# Substitutions in a minibinder against a MoaD/ThiS family protein

The surface the binder covered was a stretch of strands and adjoining loops, with a helix at one edge, on a MoaD/ThiS family protein from a Candidatus Lokiarchaeota archaeon. The structures and outcomes described here all came from a computational model, so they are plausible predictions that no measurement has verified.

Target sequence: MNIHTDPINSIRRLDMPKVRMKLLNMFRIDLGKKEVEYEGETMRDIISQFVEEHKDKIKPKLLDDGLLREENIILLNGRDIKYLDEYDTKVKEGDEIHLSIALGGG

Starting binder, 84 residues: QEARPQYLILFALILRNALKRQKPENPEEIEKEIMRELIEALEKNPTTPQQIEKFVRKLLKKYIPNIDDFTIEQFVDLAQSIIQ

Predicted structure:
């Protein structure tokens, strides 16, 4: 039902990659979800939507200005975004993100 | 795309955290045993996602008998990502 808002939104959605985000570790446990899906052009677009939707279940210490703090692990197709362009990293249609917190180790 | 090391690191990290919640007698030893068996199995190049799923489920239940399916599935997903 949310895909038919107005013509400008429809045009932007046709250009927007769809990305699956698999939730791991405490994100998985705290949200009770295995995965979520978002549309966006950058990791910032994807992560900001995730945080906005679920911030009431995300521990505040993991958040930073609508995004996730750097001690969280964010893989794009198996590569940690800290070795890419971080939140400016562009995503493609069908990309896969793995999200975990990094507790204590390693 | 050299994703394999990052998936293995994440597998080990999540395993360590699961063992902290379960509080077994020797969590570091259990982690090392599981990771050794996983790496040995991956070296033999399992050919299908179903094969790696069956192996990972058996491996985790061997060392963590009370592990639930919701938790197991994240490890299966990571292992399947390694072989694909």

The binder met this surface with its first and fourth helices. The first ran from the target's Gly78, across Leu75, Ile73 and Leu24, to Asn25 and Leu103. The fourth lay against the target's Leu24, Asn25, Arg28 and the loop from Gly32 to Lys34. A script chose the substitutions, building each candidate on the best design so far.

1. The first candidate combined A3P and A18V and was predicted to bind about as well as the starting design. In the first helix, Ala3 had rested on the target's Gly78; proline kept that contact and reached Arg79 too. Position 18 had no steady contact as alanine or valine. The binder's Gln1 also picked up the target's Arg79 and Tyr83, to no evident benefit, and neither substitution was kept.

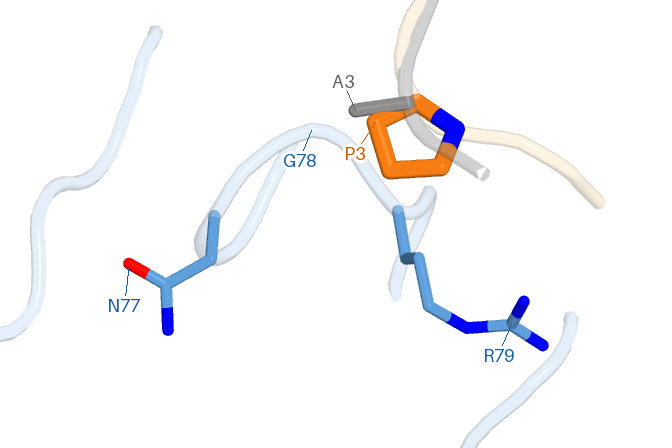
A3P beside the target's Asn77, Gly78 and Arg79, with the old side chain in gray, the new one in orange and target residues in blue. These views use one predicted model apiece and draw its polar contacts as dashes; the text follows the consensus of the predictions, so the two can differ.

2. Carrying Q6N, the binder was predicted to be stronger than the starting design. Gln6, in the first helix, had lain against the target's Leu75 and Gly78. Asparagine stayed on Leu75 and hydrogen-bonded to the Gly78 backbone, so the shorter amide seemed to have the better reach. The binder's Gln1 gained a backbone hydrogen bond to the target's Arg79, while Leu10 lost touch with the target's Leu24. Asn6 was carried forward.

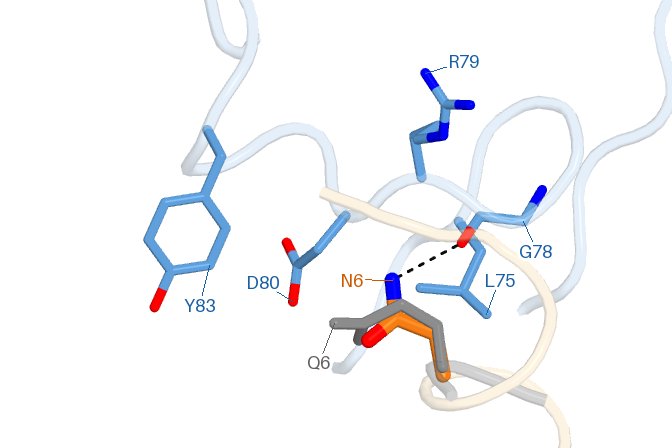
Q6N with the target's Leu75, Gly78, Arg79, Asp80 and Tyr83.

3. The I9R variant also bound better in the model, and became the best design so far. Ile9, in the first helix, had made no steady contact, and arginine only grazed the target's Ile73 and Asp80. A positive charge near that aspartate may have helped, but such faint contacts did not really explain the gain.

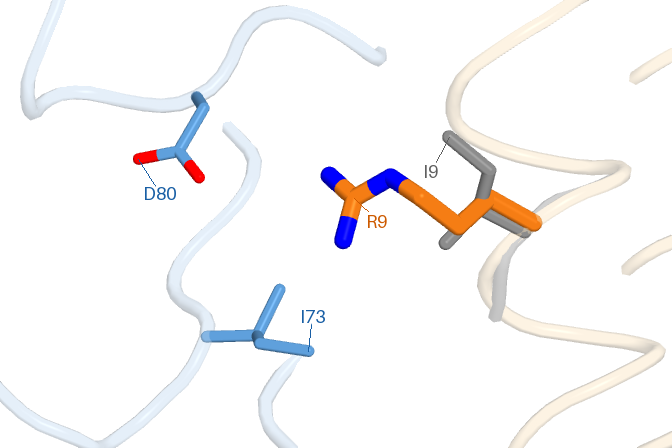
I9R near the target's Ile73 and Asp80.

4. Against the best design so far, the N17F variant was predicted to bind far more weakly. Asn17, further along the first helix, had sat against the target's Asn25 and hydrogen-bonded to it. With phenylalanine, the model could not place the binder reliably, leaving no new contacts to interpret. Perhaps the surroundings could not accommodate a large ring in place of the amide. Asn17 stayed.

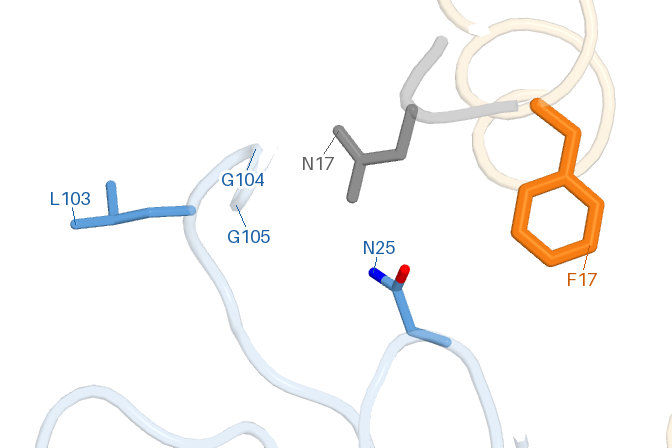
N17F, with the variant laid onto the earlier design's pose, beside the target's Asn25, Leu103, Gly104 and Gly105.

5. With E25K, expected binding was no different from that of the best design so far. The binder's Glu25 lay in a loop and made no steady contact with the target, nor did the lysine. Reversing a charge away from the interface apparently mattered little, and the substitution was dropped.

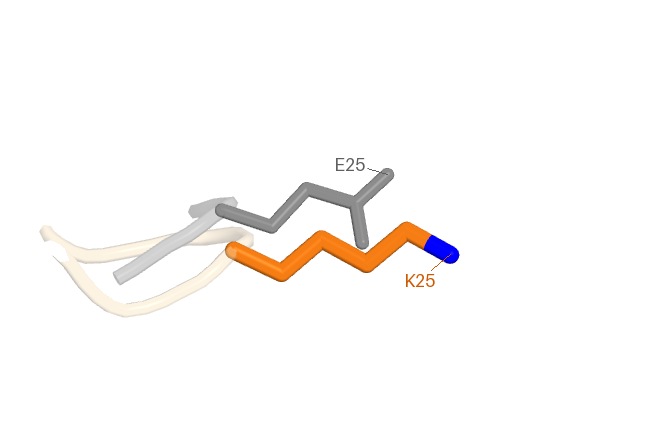
E25K, with no target residue close enough to be drawn.

6. The Q74I variant was computed to bind much worse and was discarded. Gln74, in the fourth helix, had hydrogen-bonded to the backbone of the target's Asn25 and leaned on Arg28. Isoleucine kept only Arg28. The binder's Asn17 also lost the target's Asn25, and Leu10 lost Leu75, despite a new salt bridge from the binder's Asp77 to Arg28. A short, branched side chain may have fitted poorly here and unsettled the first helix as well.

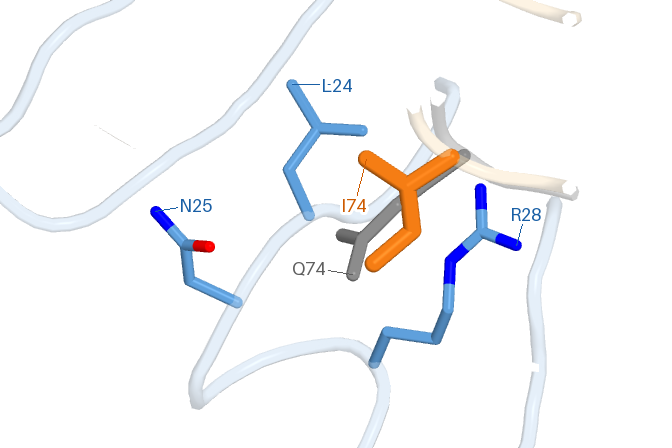
Q74I with the target's Leu24, Asn25 and Arg28.

7. Set against the best design so far, Q1F weakened predicted binding. The binder's N-terminal glutamine had made a backbone hydrogen bond to the target's Arg79 and rested on Tyr83, whereas phenylalanine merely lay against Arg79. Contacts shifted elsewhere too: the binder's Leu10 gained the target's His98, for instance, but Phe70 lost its backbone hydrogen bond to Arg28. This polar edge seemed to suit an amide better than a ring, and Gln1 was retained.

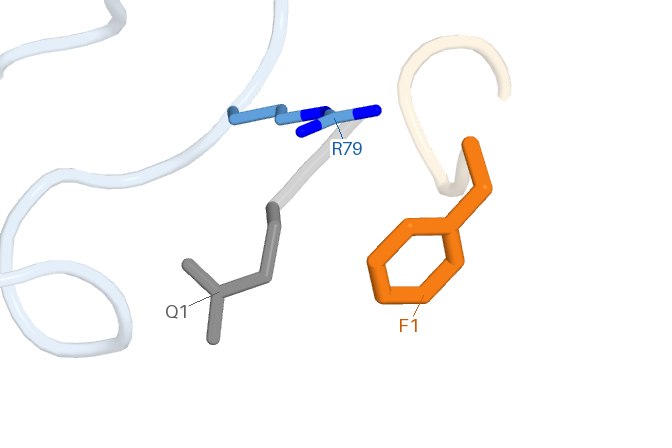
Q1F beside the target's Arg79, with the old binder laid onto the new pose.

8. Carrying I14S and N17F together, the binder was predicted to be stronger than the best design so far. In the first helix, Ile14 had pressed on the target's Leu24 and Asn25, and serine instead hydrogen-bonded to Asn25. Phe17 gave up the hydrogen bond that Asn17 had made to that residue, but packed against the target's Asn25, Met26, Ile101 and Leu103. In the fourth helix, Gln74 gained the target's Leu24, while Glu73 lost its salt bridge to Arg28 and Leu78 left His98. Since N17F alone had fared so badly, serine plausibly made room for the ring while taking over the hydrogen bond. I14S was never tried alone, and both substitutions went forward.

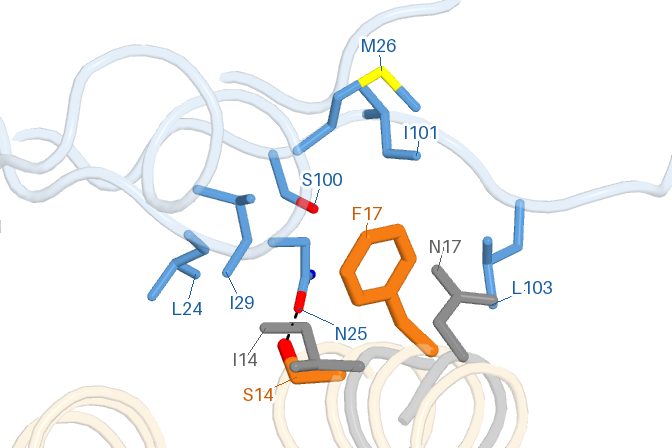
I14S and N17F among the target's Leu24, Asn25, Met26, Ile29, Ser100, Ile101 and Leu103.

9. The variant with A3P and E73F bound far worse in the model and was rejected. Ala3 had sat on the target's Gly78, and Glu73, in the fourth helix, had formed a salt bridge with the target's Lys34. The binder now took a different pose, with Pro3 just brushing the target's Met26 and Phe73 its Tyr83. Proline had been tolerated in the first candidate, which cast suspicion on putting a ring beside the lysine, but neither substitution was tested alone.

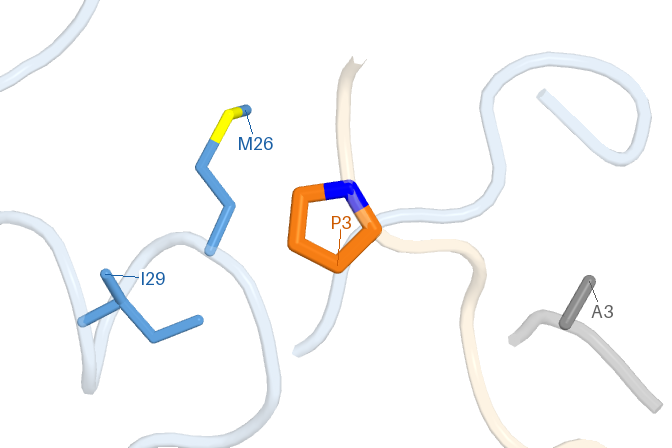
A3P near the target's Met26 and Ile29, with the old binder laid onto the new pose.

10. Compared with the best design so far, the D77Y variant was expected to bind more weakly. Asp77, in the fourth helix, had formed a salt bridge with the target's Lys22 and a hydrogen bond with His98, although it sat close to the like-charged Glu96. Tyrosine kept only packing against Lys22. The polar pairings were probably worth more than relief from that repulsion. Elsewhere, the binder's Phe17 reached the target's Ile29 and Glu73 regained Arg28, while Leu13 lost Leu103. Asp77 stayed.

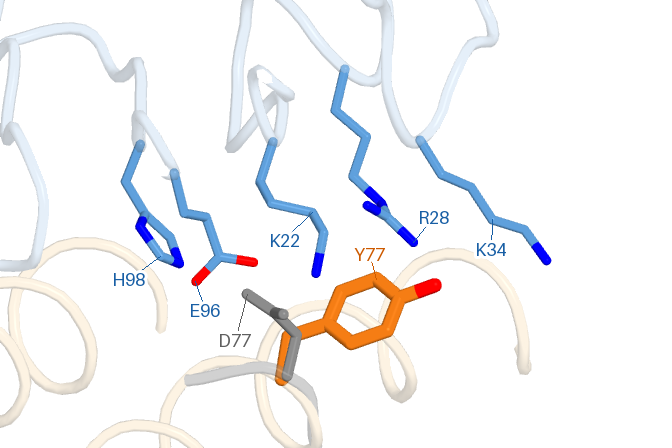
D77Y with the target's Lys22, Arg28, Lys34, Glu96 and His98.

11. With R21L, predicted binding was essentially unchanged. Arg21, in the first helix, had only skimmed the target's Ile29, and leucine did the same, though the binder's Phe17 now touched Ile29. Position 21 was presumably too peripheral for a hydrophobic side chain to pay off, and the arginine remained.

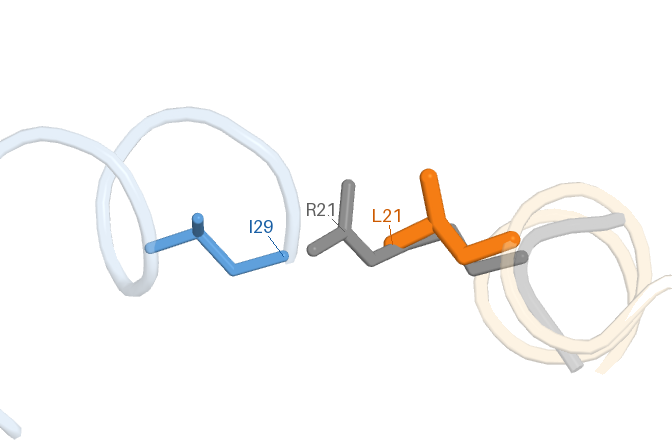
R21L near the target's Ile29.

12. The Q1N variant was modelled to bind about equally well and was not adopted. By this stage, Gln1 lay against the target's Arg79, Asp80 and Tyr83 and hydrogen-bonded to the Asp80 backbone. Asparagine preserved all of this and added a backbone hydrogen bond to Arg79, while the binder's Phe17 again reached the target's Ile29. Either amide appeared to serve.

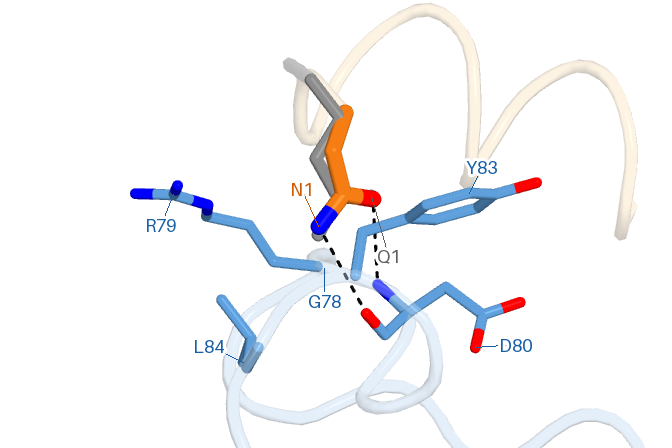
Q1N with the target's Gly78, Arg79, Asp80, Tyr83 and Leu84.

13. The A3E variant and the best design so far were predicted to bind about the same. Glutamate kept alanine's contact with the target's Gly78, and added packing and a salt bridge with Arg79. However, the binder's Gln1 lost its hold on Arg79 and Asp80, so one interaction may simply have been traded for another. Ala3 was kept.

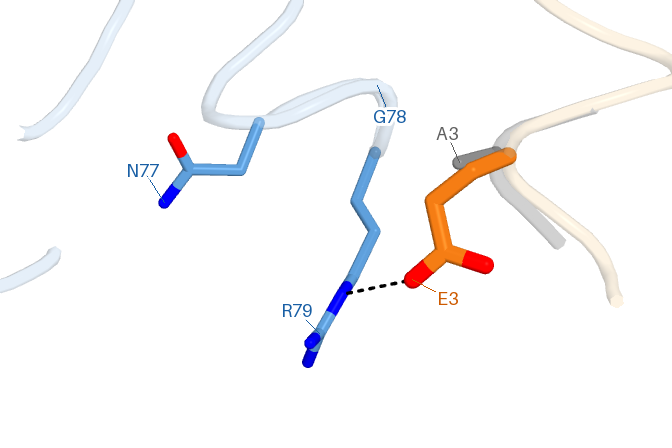
A3E beside the target's Asn77, Gly78 and Arg79.

14. Carrying L10F, the binder was predicted to be weaker. Leu10, in the first helix, had nestled against the target's Leu24, Ile73 and Leu75. Phenylalanine touched these and extended to His98 and Ser100, so the longer contact list did not account for the result. The ring may have been too bulky for a hydrophobic patch that leucine already fitted, and Leu10 stayed.

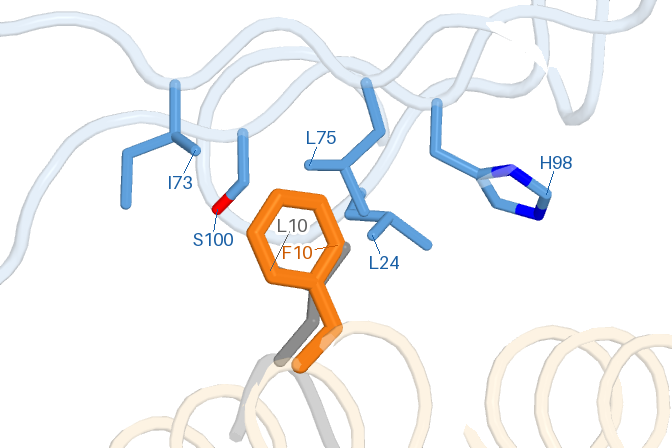
L10F against the target's Leu24, Ile73, Leu75, His98 and Ser100.

15. The Q74M variant bound about as well as the best design so far, by prediction, and was not kept. Gln74 had lain on the target's Leu24 and Arg28, with hydrogen bonds to Asn25, including its backbone. Methionine packed against all of these residues without the hydrogen bonds, and the binder's Phe17 lost the target's Met26. Taken with Q74I, this suggested that a long, flexible shape mattered more than polarity, although the two were tested in different backgrounds.

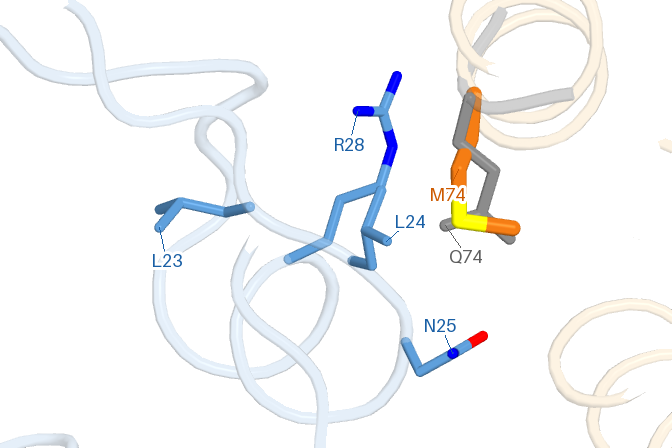
Q74M with the target's Leu23, Leu24, Asn25 and Arg28.

16. E73Q left computed binding level with the best design so far. The salt bridge from the binder's Glu73 to the target's Lys34 became a hydrogen bond from glutamine. A neutral polar partner thus seemed sufficient, which argued against lost charge alone as the cause of the ninth candidate's result. Glu73 was retained.

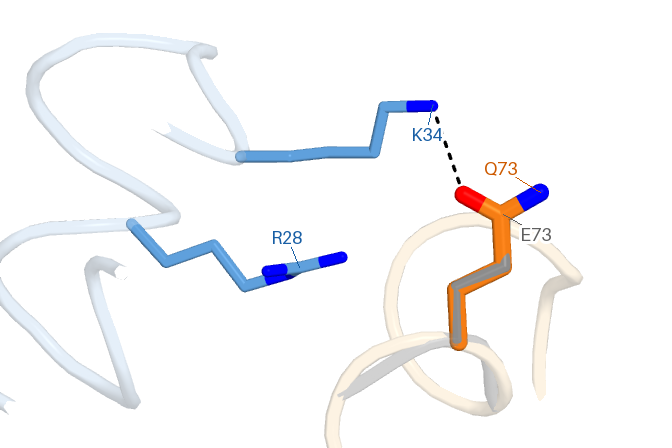
E73Q near the target's Arg28 and Lys34.

The best design overall was the eighth candidate, carrying Q6N, I9R, I14S and N17F. Its interface was modelled with confidence, and it was predicted to bind far better than the starting design.

Final sequence: QEARPNYLRLFALSLRFALKRQKPENPEEIEKEIMRELIEALEKNPTTPQQIEKFVRKLLKKYIPNIDDFTIEQFVDLAQSIIQ

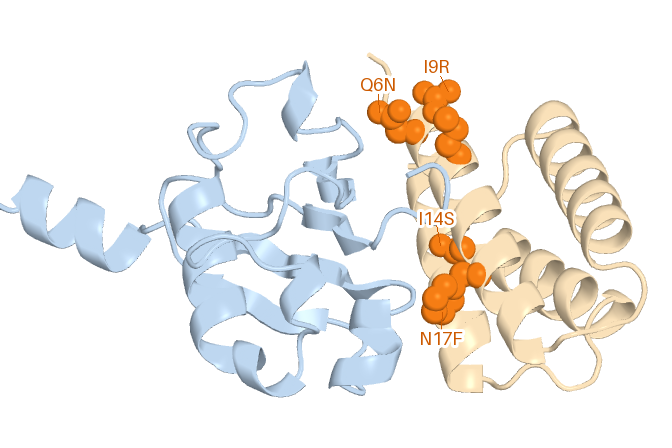
The whole final complex, with the target in pale blue, the binder in pale orange and the side chains that differ from the start as orange spheres.

For this target, the predictions favored a closely fitted hydrophobic center with polar edges. On the binder's first helix, that meant leucine at position 10 against the target's Leu24, Ile73 and Leu75, with Asn6 and Tyr7 hydrogen-bonding to the backbone of the target's Gly78. Phenylalanine at 17 covered the target's Met26, Ile101 and Leu103, but was favored only with a small serine at 14 bonding to the target's Asn25. Arginine was preferred at 9, for unclear reasons, and an amide suited position 1.

On the fourth helix, Phe70, which was never varied, lay along the target's Arg28 and Gly32 to Lys34. The predictions favored a long, unbranched side chain at 74, a polar partner for the target's Lys34 at 73, and aspartate at 77 facing the target's Lys22 and His98. They disfavored isoleucine at 74, phenylalanine at 17 alongside Ile14, and aromatic rings at 1, 10, 77 and possibly 73. The substitutions tried at 3, 18, 21 and 25 offered no predicted gain.